Biochemist: How does a binder cover a site that mixes exposed leucines and a phenylalanine with charged side chains and strand backbone, without leaving polar groups stranded?

Structural biologist: That is the problem posed by this polymerase nucleotidyl transferase domain-containing protein from Candidatus Bipolaricaulis anaerobius. Every structure and outcome here is a computed prediction, untested by experiment.

Biochemist: The target sequence is: MDRGTVEAVRQYKDELRRLGIEPERVILYGSRAKGIVAEDKDIDLVVIASGFSRLNLRERLELLGMAAARIREPVQALGYTAEEYAALGEGTFVGDEVKPVGIEL

The starting design, an 87-residue minibinder, is: MSEEEEDKEIFVENLIRQFRRQLKEIKDHPDLKIKKEQLSDLRDFLKILEKLVPSSPELSEKFSPVLEKYRKKIDEAEKEVEEEMKQ

Modelled complex:
């Protein structure tokens, strides 16, 4: 896996912590997880954290976007609690596009 | 462009990126009540973007068309959910 991606995810985790969310699991998906030579564009992540239970979707998007902006990386993140993530099966984006190919970082 | 203005542009770009990804995820959600609630939250998020973009002419020129497109997409998605809930 690309060293730039690993470092960007490390920085993203640090920023999430600074913003008050402990990233319990971070899952890389999309082209970078499939080993395809990715263009220098999106880093597709799922972040699993119990702290999201205190936040509605708007608040999650603000936090996730702010973290990406602070490290100046093209992160596209979805945020879930463990329970929410577990409930997303076949027929959903997460069940079809994330769970089969996701790499834990 | 000043460092402060560049930082605002990057912030707006990241918020729009998050909005786009989340809207795509919501469309596939199997539970209509959750879908409706998440679309309402996503509309609130769009309102935040709409407050940030007028802060400069450069942000308005670059992002206003994108925000209008996404407002229409949310309107359509909410209408579809409401119709499905009637069935």
């Amino acid at each position: 896996m690309d060293r730039g991606t690993v470092e960007a995810v490390r920085q993203y985790k640090d920023e999430l912590r600074r913003l008050g969310i402990e990233p319990e699991r971070v899952i890389l998906y999309g082209s970078r997880a499939k080993g395809i030579v990715a263009e220098d564009k999106d880093i597709d992540l799922v972040v699993i954290a119990s702290g999201f239970s205190r936040l509605n979707l708007r608040e999650r998007l603000e936090l996730l976007g702010m973290a990406a902006a602070r490290i100046r990386e093209p992160v596209q993140a979805l945020g879930y609690t463990a329970e929410e993530y577990a409930a997303l099966g076949e027929g959903t984006f997460v069940g079809d596009e994330v769970k089969p190919v996701g790499i834990e970082l | 462009m000043s460092e402060e203005e560049e930082d605002k542009e990057i912030f707006v770009e990241n918020l729009i990126r998050q909005f786009r990804r989340q809207l795509k995820e919501i469309k596939d959600h199997p539970d209509l009540k959750i879908k409706k609630e998440q679309l309402s939250d996503l509309r609130d998020f769009l309102k935040i973007l709409e407050k940030l973009v007028p802060s400069s002419p450069e942000l308005s020129e670059k992002f206003s068309p994108v925000l209008e497109k996404y407002r229409k997409k949310i309107d359509e998605a909410e209408k579809e959910v409401e119709e499905e809930m009637k069935q």

How do they meet?

Structural biologist: The binder's first helix runs past the target's Ala69, Gln76 and Phe93, and its second meets the target's Leu57 to Glu62. Each variant mutates the binder and is compared with the incumbent, the best design so far.

Biochemist: Which way does binding move with tryptophan in place of Ile10 and tyrosine in place of Phe11?

Structural biologist: Upward, by prediction, making this the incumbent. In the first helix, Ile10 only grazes the target's Ala69 and Arg72, whereas tryptophan spreads over those plus Ala68, Glu73 and Pro74. Tyr11 keeps the target's Ala69 but leaves Met66. The broad indole plausibly helps, though neither mutation is isolated.

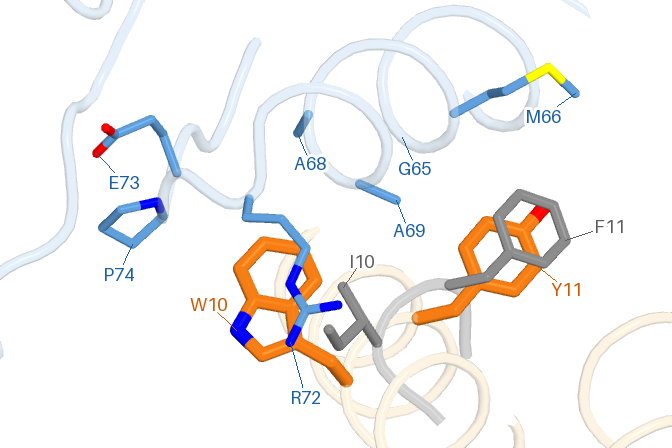
Trp10 and Tyr11 by the target's Ala69, Arg72 and Pro74, with old side chains gray, new ones orange and target residues blue. The close-ups each come from a single predicted structure, whose polar contacts are dashed; the text goes by what most predictions agree on, which may be fewer bonds.

Biochemist: Is weaker binding predicted with methionine in place of Arg21 and tyrosine in place of Phe45?

Structural biologist: Yes, weaker binding is expected. Arg21, in the first helix, forms a salt bridge with the target's Asp44 and a hydrogen bond with its Tyr29; methionine offers only packing. Tyr45, in the second helix, keeps phenylalanine's contacts, so I suspect the lost charge.

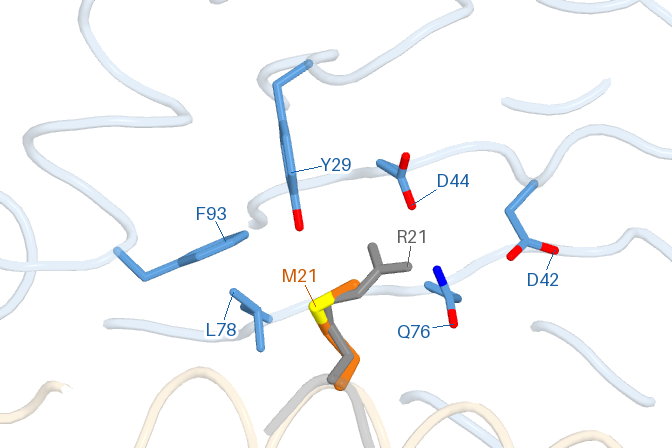
Methionine in place of Arg21, near the target's Tyr29, Asp44 and Phe93.

Biochemist: Do threonine in place of Gln18 and phenylalanine in place of Arg21 improve or worsen binding?

Structural biologist: They worsen it greatly in the model. Gln18 hydrogen-bonds to the backbone of the target's Ala77, which threonine seems too short to reach. Phe21 gives up arginine's polar partners and rests only on the target's Gln76.

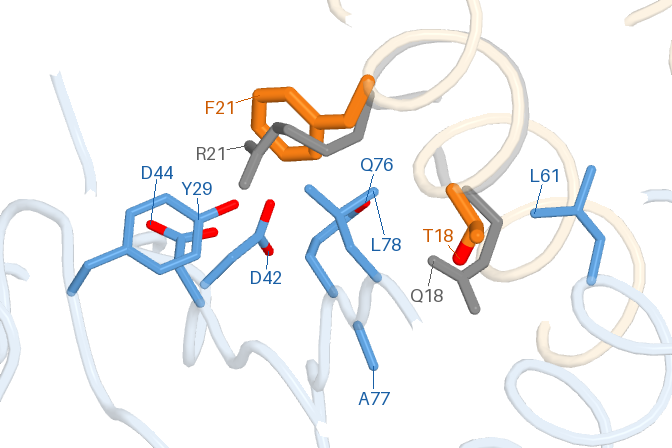
Thr18 and Phe21 near the target's Asp44, Gln76 and Ala77.

Biochemist: What direction do asparagine in place of Asp28 and arginine in place of Asp41 take?

Structural biologist: Predicted binding falls steeply, and the binder's placement becomes uncertain. Asp28, late in the first helix, hydrogen-bonds to the backbone of the target's Phe93, and Asp41, in the second, to that of its Leu57. Arginine cannot replace aspartate as an acceptor, which may matter.

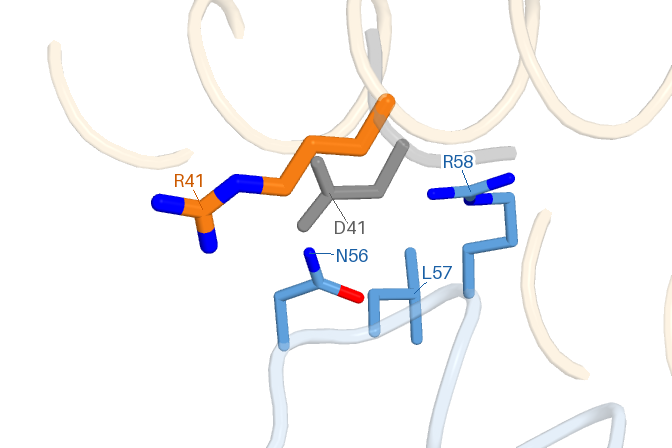
Arginine in place of Asp41, by the target's Asn56, Leu57 and Arg58.

Biochemist: Are glutamate in place of Asn14 and glutamine in place of Arg17 expected to weaken binding?

Structural biologist: Yes, severely by prediction, with no reliable docking. Asn14 hydrogen-bonds to the target's Gln76, and Arg17 pairs with its Asp42. Adding an acid and removing a base probably suits that acidic neighborhood poorly.

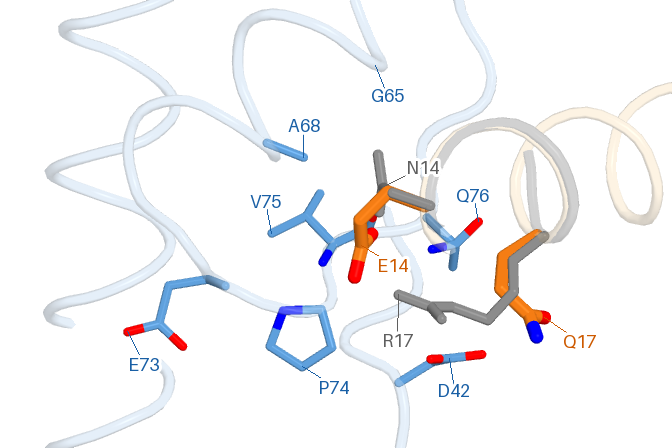
Glu14 and Gln17, laid onto the earlier pose, near the target's Asp42 and Gln76.

Biochemist: Do aspartate in place of Asn14 and leucine in place of Arg21 help or hurt?

Structural biologist: They hurt predicted binding. Asp14 loses the hydrogen bond to the target's Gln76. Leu21 still lies against the target's Leu78 and Phe93 but cannot pair with its Asp44. Either loss could be responsible.

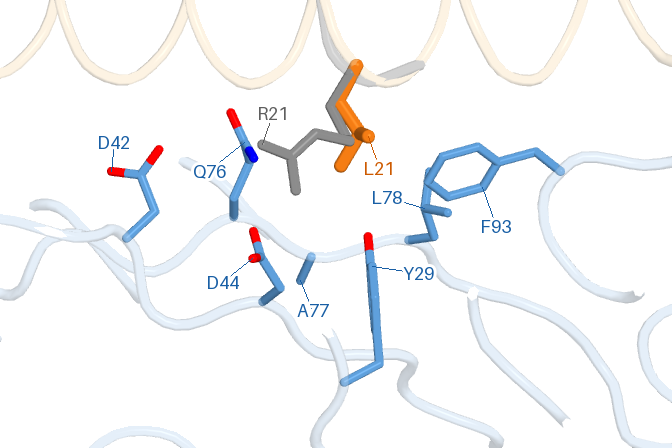
Leucine in place of Arg21, by the target's Asp44, Leu78 and Phe93.

Biochemist: Where does binding go with glutamate in place of Arg17, histidine in place of Arg21 and histidine in place of Phe45?

Structural biologist: Far downward in the prediction, with no trustworthy pose. Glutamate would face the target's Asp42 with like charge, mostly neutral histidine is a poor partner for its Asp44, and position 45 becomes more polar beside its Leu61.

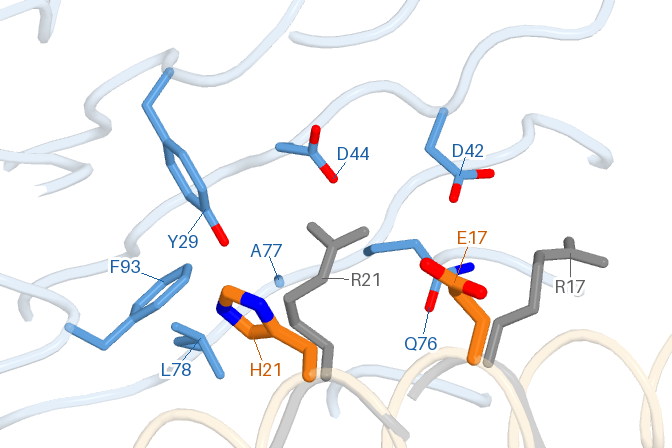
Glu17 and His21, laid onto the earlier pose, near the target's Asp42 and Asp44.

Biochemist: Is weaker binding expected from phenylalanine in place of Trp10 and glutamate in place of Asp41?

Structural biologist: Yes, much weaker binding is predicted. The smaller ring no longer reaches the target's Ala68 or Pro74, while Glu41 retains aspartate's contacts. Lost coverage may contribute, but the contacts hardly explain so large a drop.

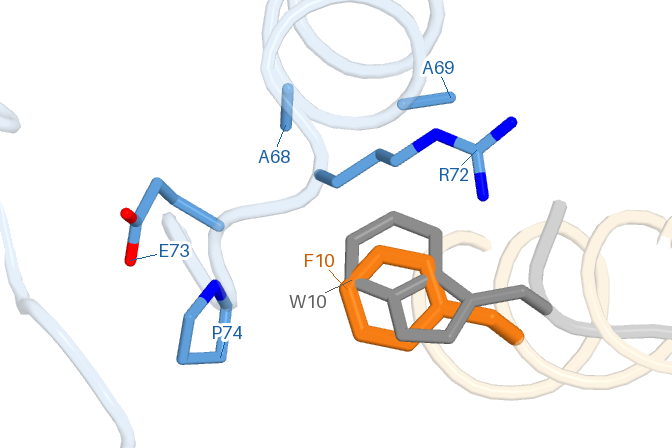
Phenylalanine in place of Trp10, by the target's Ala68, Arg72 and Pro74.

Biochemist: Is binding better or worse with lysine in place of Arg17, alanine in place of Gln22 and phenylalanine in place of Lys33?

Structural biologist: Neither; the prediction is about level, so the incumbent stays. Lysine preserves the salt bridge to the target's Asp42. Ala22 keeps the target's Leu61 but lets go of Leu57 and Leu78. Position 33 makes no lasting contact either way.

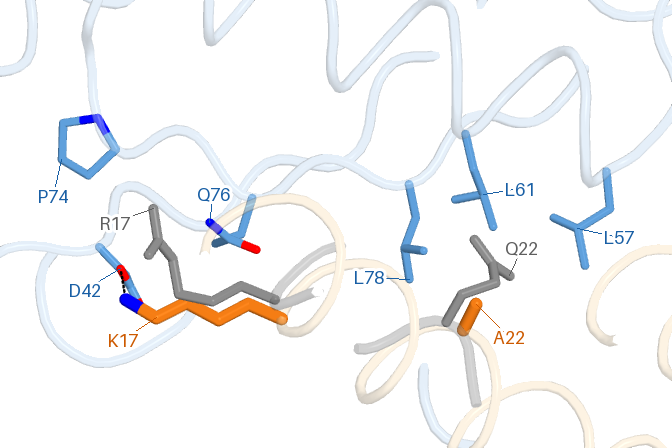
Lys17 and Ala22 near the target's Asp42, Leu61 and Gln76.

Biochemist: Which direction for valine in place of Gln18, asparagine in place of Asp41 and tyrosine in place of Phe45?

Structural biologist: Modelled binding deteriorates sharply, and the pose is doubtful. Valine has no amide for the backbone of the target's Ala77, and asparagine removes the charge beside its Leu57 backbone. Blame cannot be divided among the three.

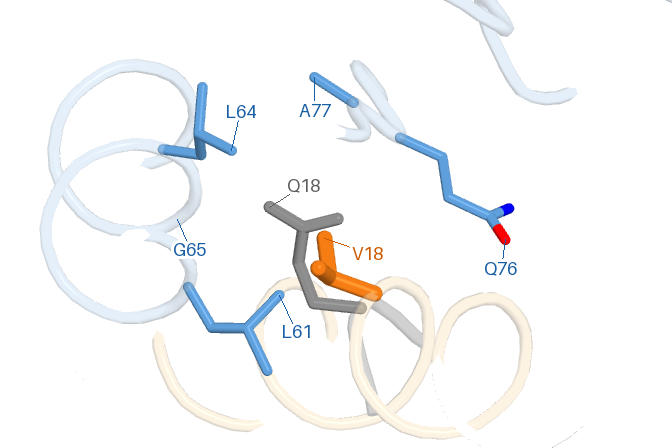
Valine in place of Gln18, near the target's Leu61, Gln76 and Ala77.

Biochemist: Should the binder hold less well with glutamate in place of its Asp44 and asparagine in place of Phe45?

Structural biologist: Yes, far less well by prediction, with no dependable placement. The binder's Asp44 leans on the target's Arg58, and Phe45 on its Arg58, Leu61 and Glu62. A small amide probably cannot replace that ring's nonpolar surface.

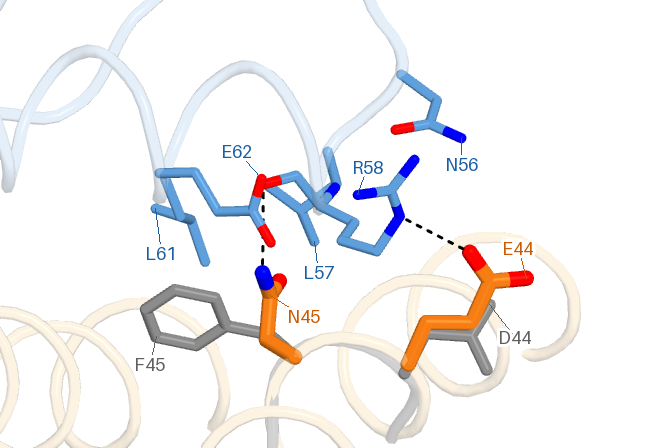
The binder's Glu44 and Asn45 near the target's Arg58, Leu61 and Glu62.

Biochemist: Do methionine in place of Gln18 and alanine in place of Arg21 improve or worsen things?

Structural biologist: They worsen computed binding. Methionine nestles against the target's Leu64, Gln76 and Ala77 but loses glutamine's backbone hydrogen bond, and alanine forfeits the salt bridge. Packing apparently does not repay those polar losses.

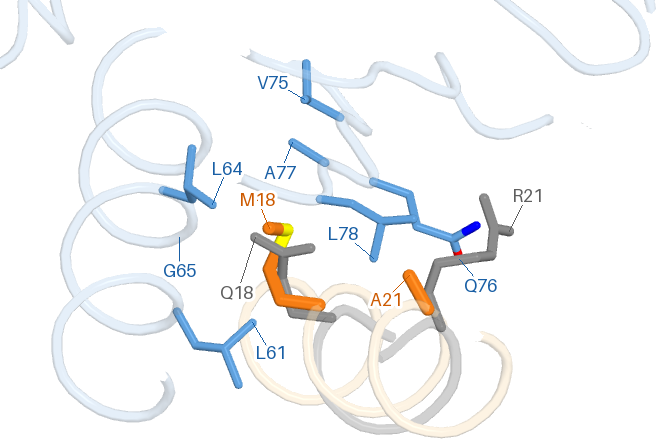
Met18 and Ala21 near the target's Leu64, Ala77 and Leu78.

Biochemist: How does binding shift with asparagine in place of Glu25?

Structural biologist: Downward, the model says. In the first helix, Glu25 hydrogen-bonds to the target's Tyr80 and lies against its Leu78, Tyr80 and Phe93. The shorter asparagine keeps only the hydrogen bond, which likely costs it in this setting.

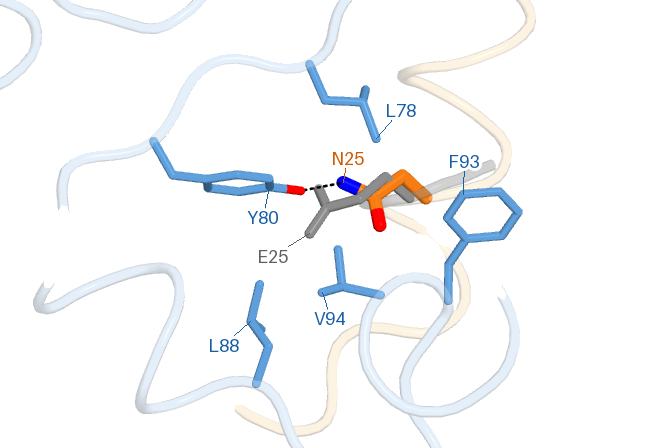
Asparagine in place of Glu25, by the target's Leu78, Tyr80 and Phe93.

Biochemist: Is weaker binding predicted with alanine in place of Phe45?

Structural biologist: Yes, much weaker binding is expected. Alanine touches the target's Arg58 but abandons Leu61 and Glu62. This mutation comes alone, so the cost belongs to removing the ring, presumably a cover for the leucine and its charged neighbors' carbon chains.

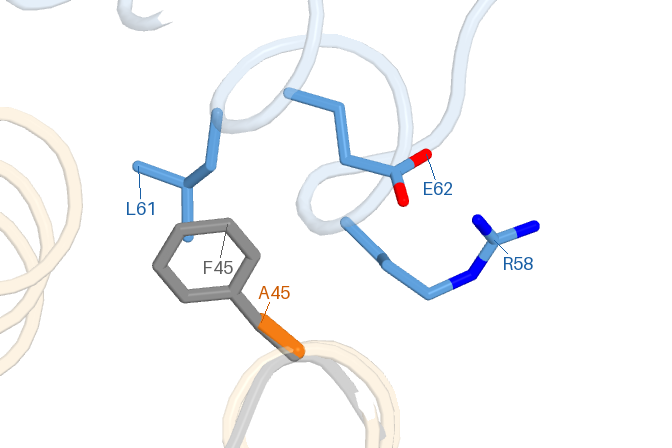
Alanine in place of Phe45, by the target's Arg58, Leu61 and Glu62.

Biochemist: Does threonine in place of Leu15 help or hurt?

Structural biologist: It helps predicted binding and joins the incumbent. Leu15, in the first helix, touches the target's Gly65, whereas threonine makes no persistent contact, and Arg21 loses its hydrogen bond to the target's Tyr29. The contacts do not explain the gain.

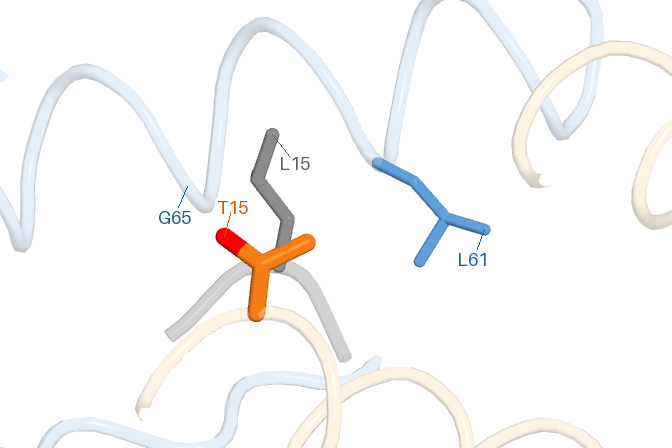
Threonine in place of Leu15, near the target's Leu61 and Gly65.

Biochemist: On this incumbent, which way for asparagine in place of Glu25?

Structural biologist: Predicted binding again deteriorates. Asparagine holds the hydrogen bond to the target's Tyr80 and now touches its Phe93, but still misses Leu78.

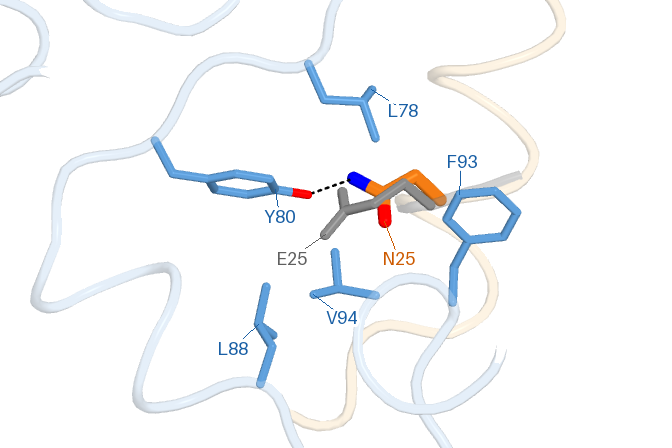
Asparagine in place of Glu25, near the target's Leu78, Tyr80 and Phe93.

Biochemist: Are lysine in place of Arg21 and glycine in place of Asp28 expected to weaken binding?

Structural biologist: No, better binding is predicted, and both are kept. In the outgoing incumbent, Arg21 pairs with the target's Asp42 and Asp44; lysine does too, and adds a hydrogen bond to its Gln76. Glycine largely withdraws from the target's Thr92 and Phe93. Retaining the charge probably matters, but either mutation could supply the gain.

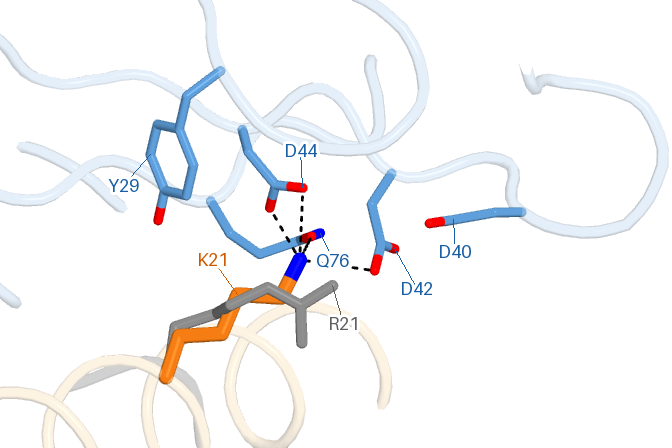
Lysine in place of Arg21, by the target's Asp42, Asp44 and Gln76.

Biochemist: Do lysine in place of Arg17, asparagine in place of Glu25 and alanine in place of Val53 improve or worsen binding?

Structural biologist: They improve it in the model, giving a new incumbent. Lys17 pairs with the target's Asp42, which Arg17 no longer does, while Lys21 releases it and bonds to the target's Tyr29. Asn25 keeps the target's Tyr80 and now hydrogen-bonds to the backbone of its Phe93 and Val94. Position 53 stays clear of the interface. Perhaps Gly28 lets asparagine settle differently, but no variant isolates that.

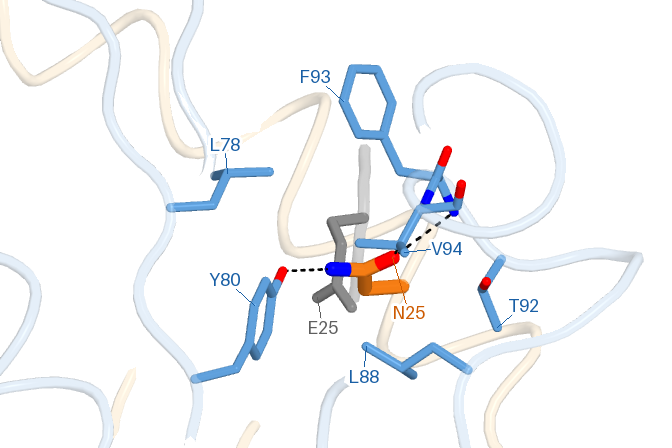
Asparagine in place of Glu25, by the target's Tyr80, Phe93 and Val94.

Biochemist: Which direction for arginine in place of Asn25 and threonine in place of Asp41?

Structural biologist: Steeply downward by prediction, without a credible pose. Arginine may be too long for asparagine's hydrogen bonds, and threonine lacks the carboxylate that meets the backbone of the target's Leu57.

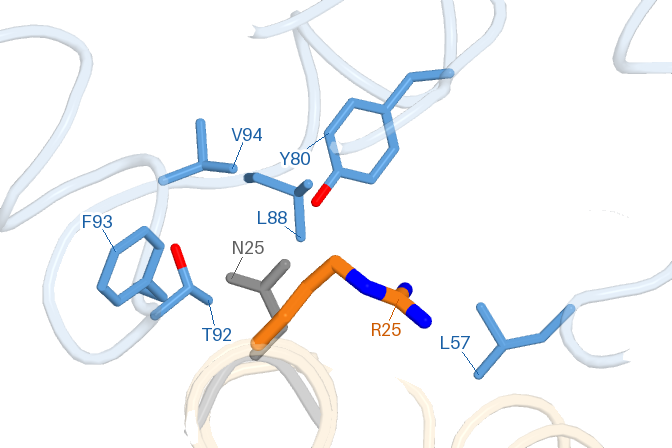
Arginine in place of Asn25, laid onto the earlier pose, near the target's Tyr80, Phe93 and Val94.

Biochemist: Which design is best overall?

Structural biologist: The one carrying Trp10, Tyr11, Thr15, Lys17, Lys21, Asn25, Gly28 and Ala53. Its interface is confidently modelled, and its predicted binding is far better than the starting design's.

Its sequence is: MSEEEEDKEWYVENTIKQFRKQLKNIKGHPDLKIKKEQLSDLRDFLKILEKLAPSSPELSEKFSPVLEKYRKKIDEAEKEVEEEMKQ

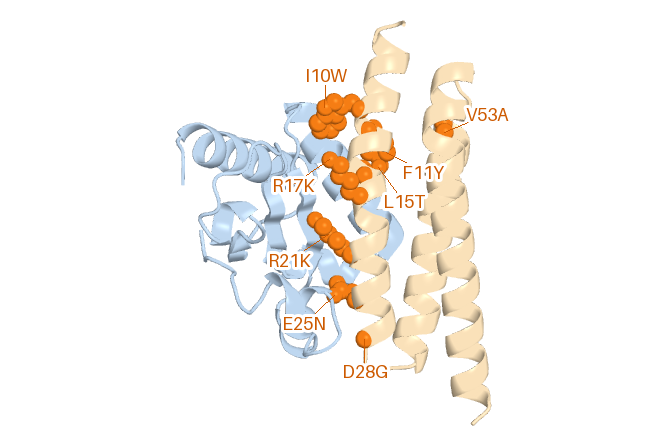
The final complex, target pale blue and binder pale orange, with side chains that differ from the start as orange spheres.

Biochemist: So what does this target want from a binder?

Structural biologist: The predictions favor positive side chains at binder positions 17 and 21, facing the target's Asp42 and Asp44, and amides at 14 and 18 along its Val75 to Ala77 strand. They favor tryptophan at 10 over the target's Ala68 to Pro74, phenylalanine at 45 on its Leu61, and aspartate at 41 against its Leu57 backbone. Asparagine at 25 is favored only alongside the later mutations.

They disfavor shrinking the rings at 10 and 45, putting acids at 14 or 17, trading the polar groups at 18 or 21 for nonpolar ones, and replacing Asp41. Most of that evidence comes from combined mutations; the case for the ring at 45 is the most direct.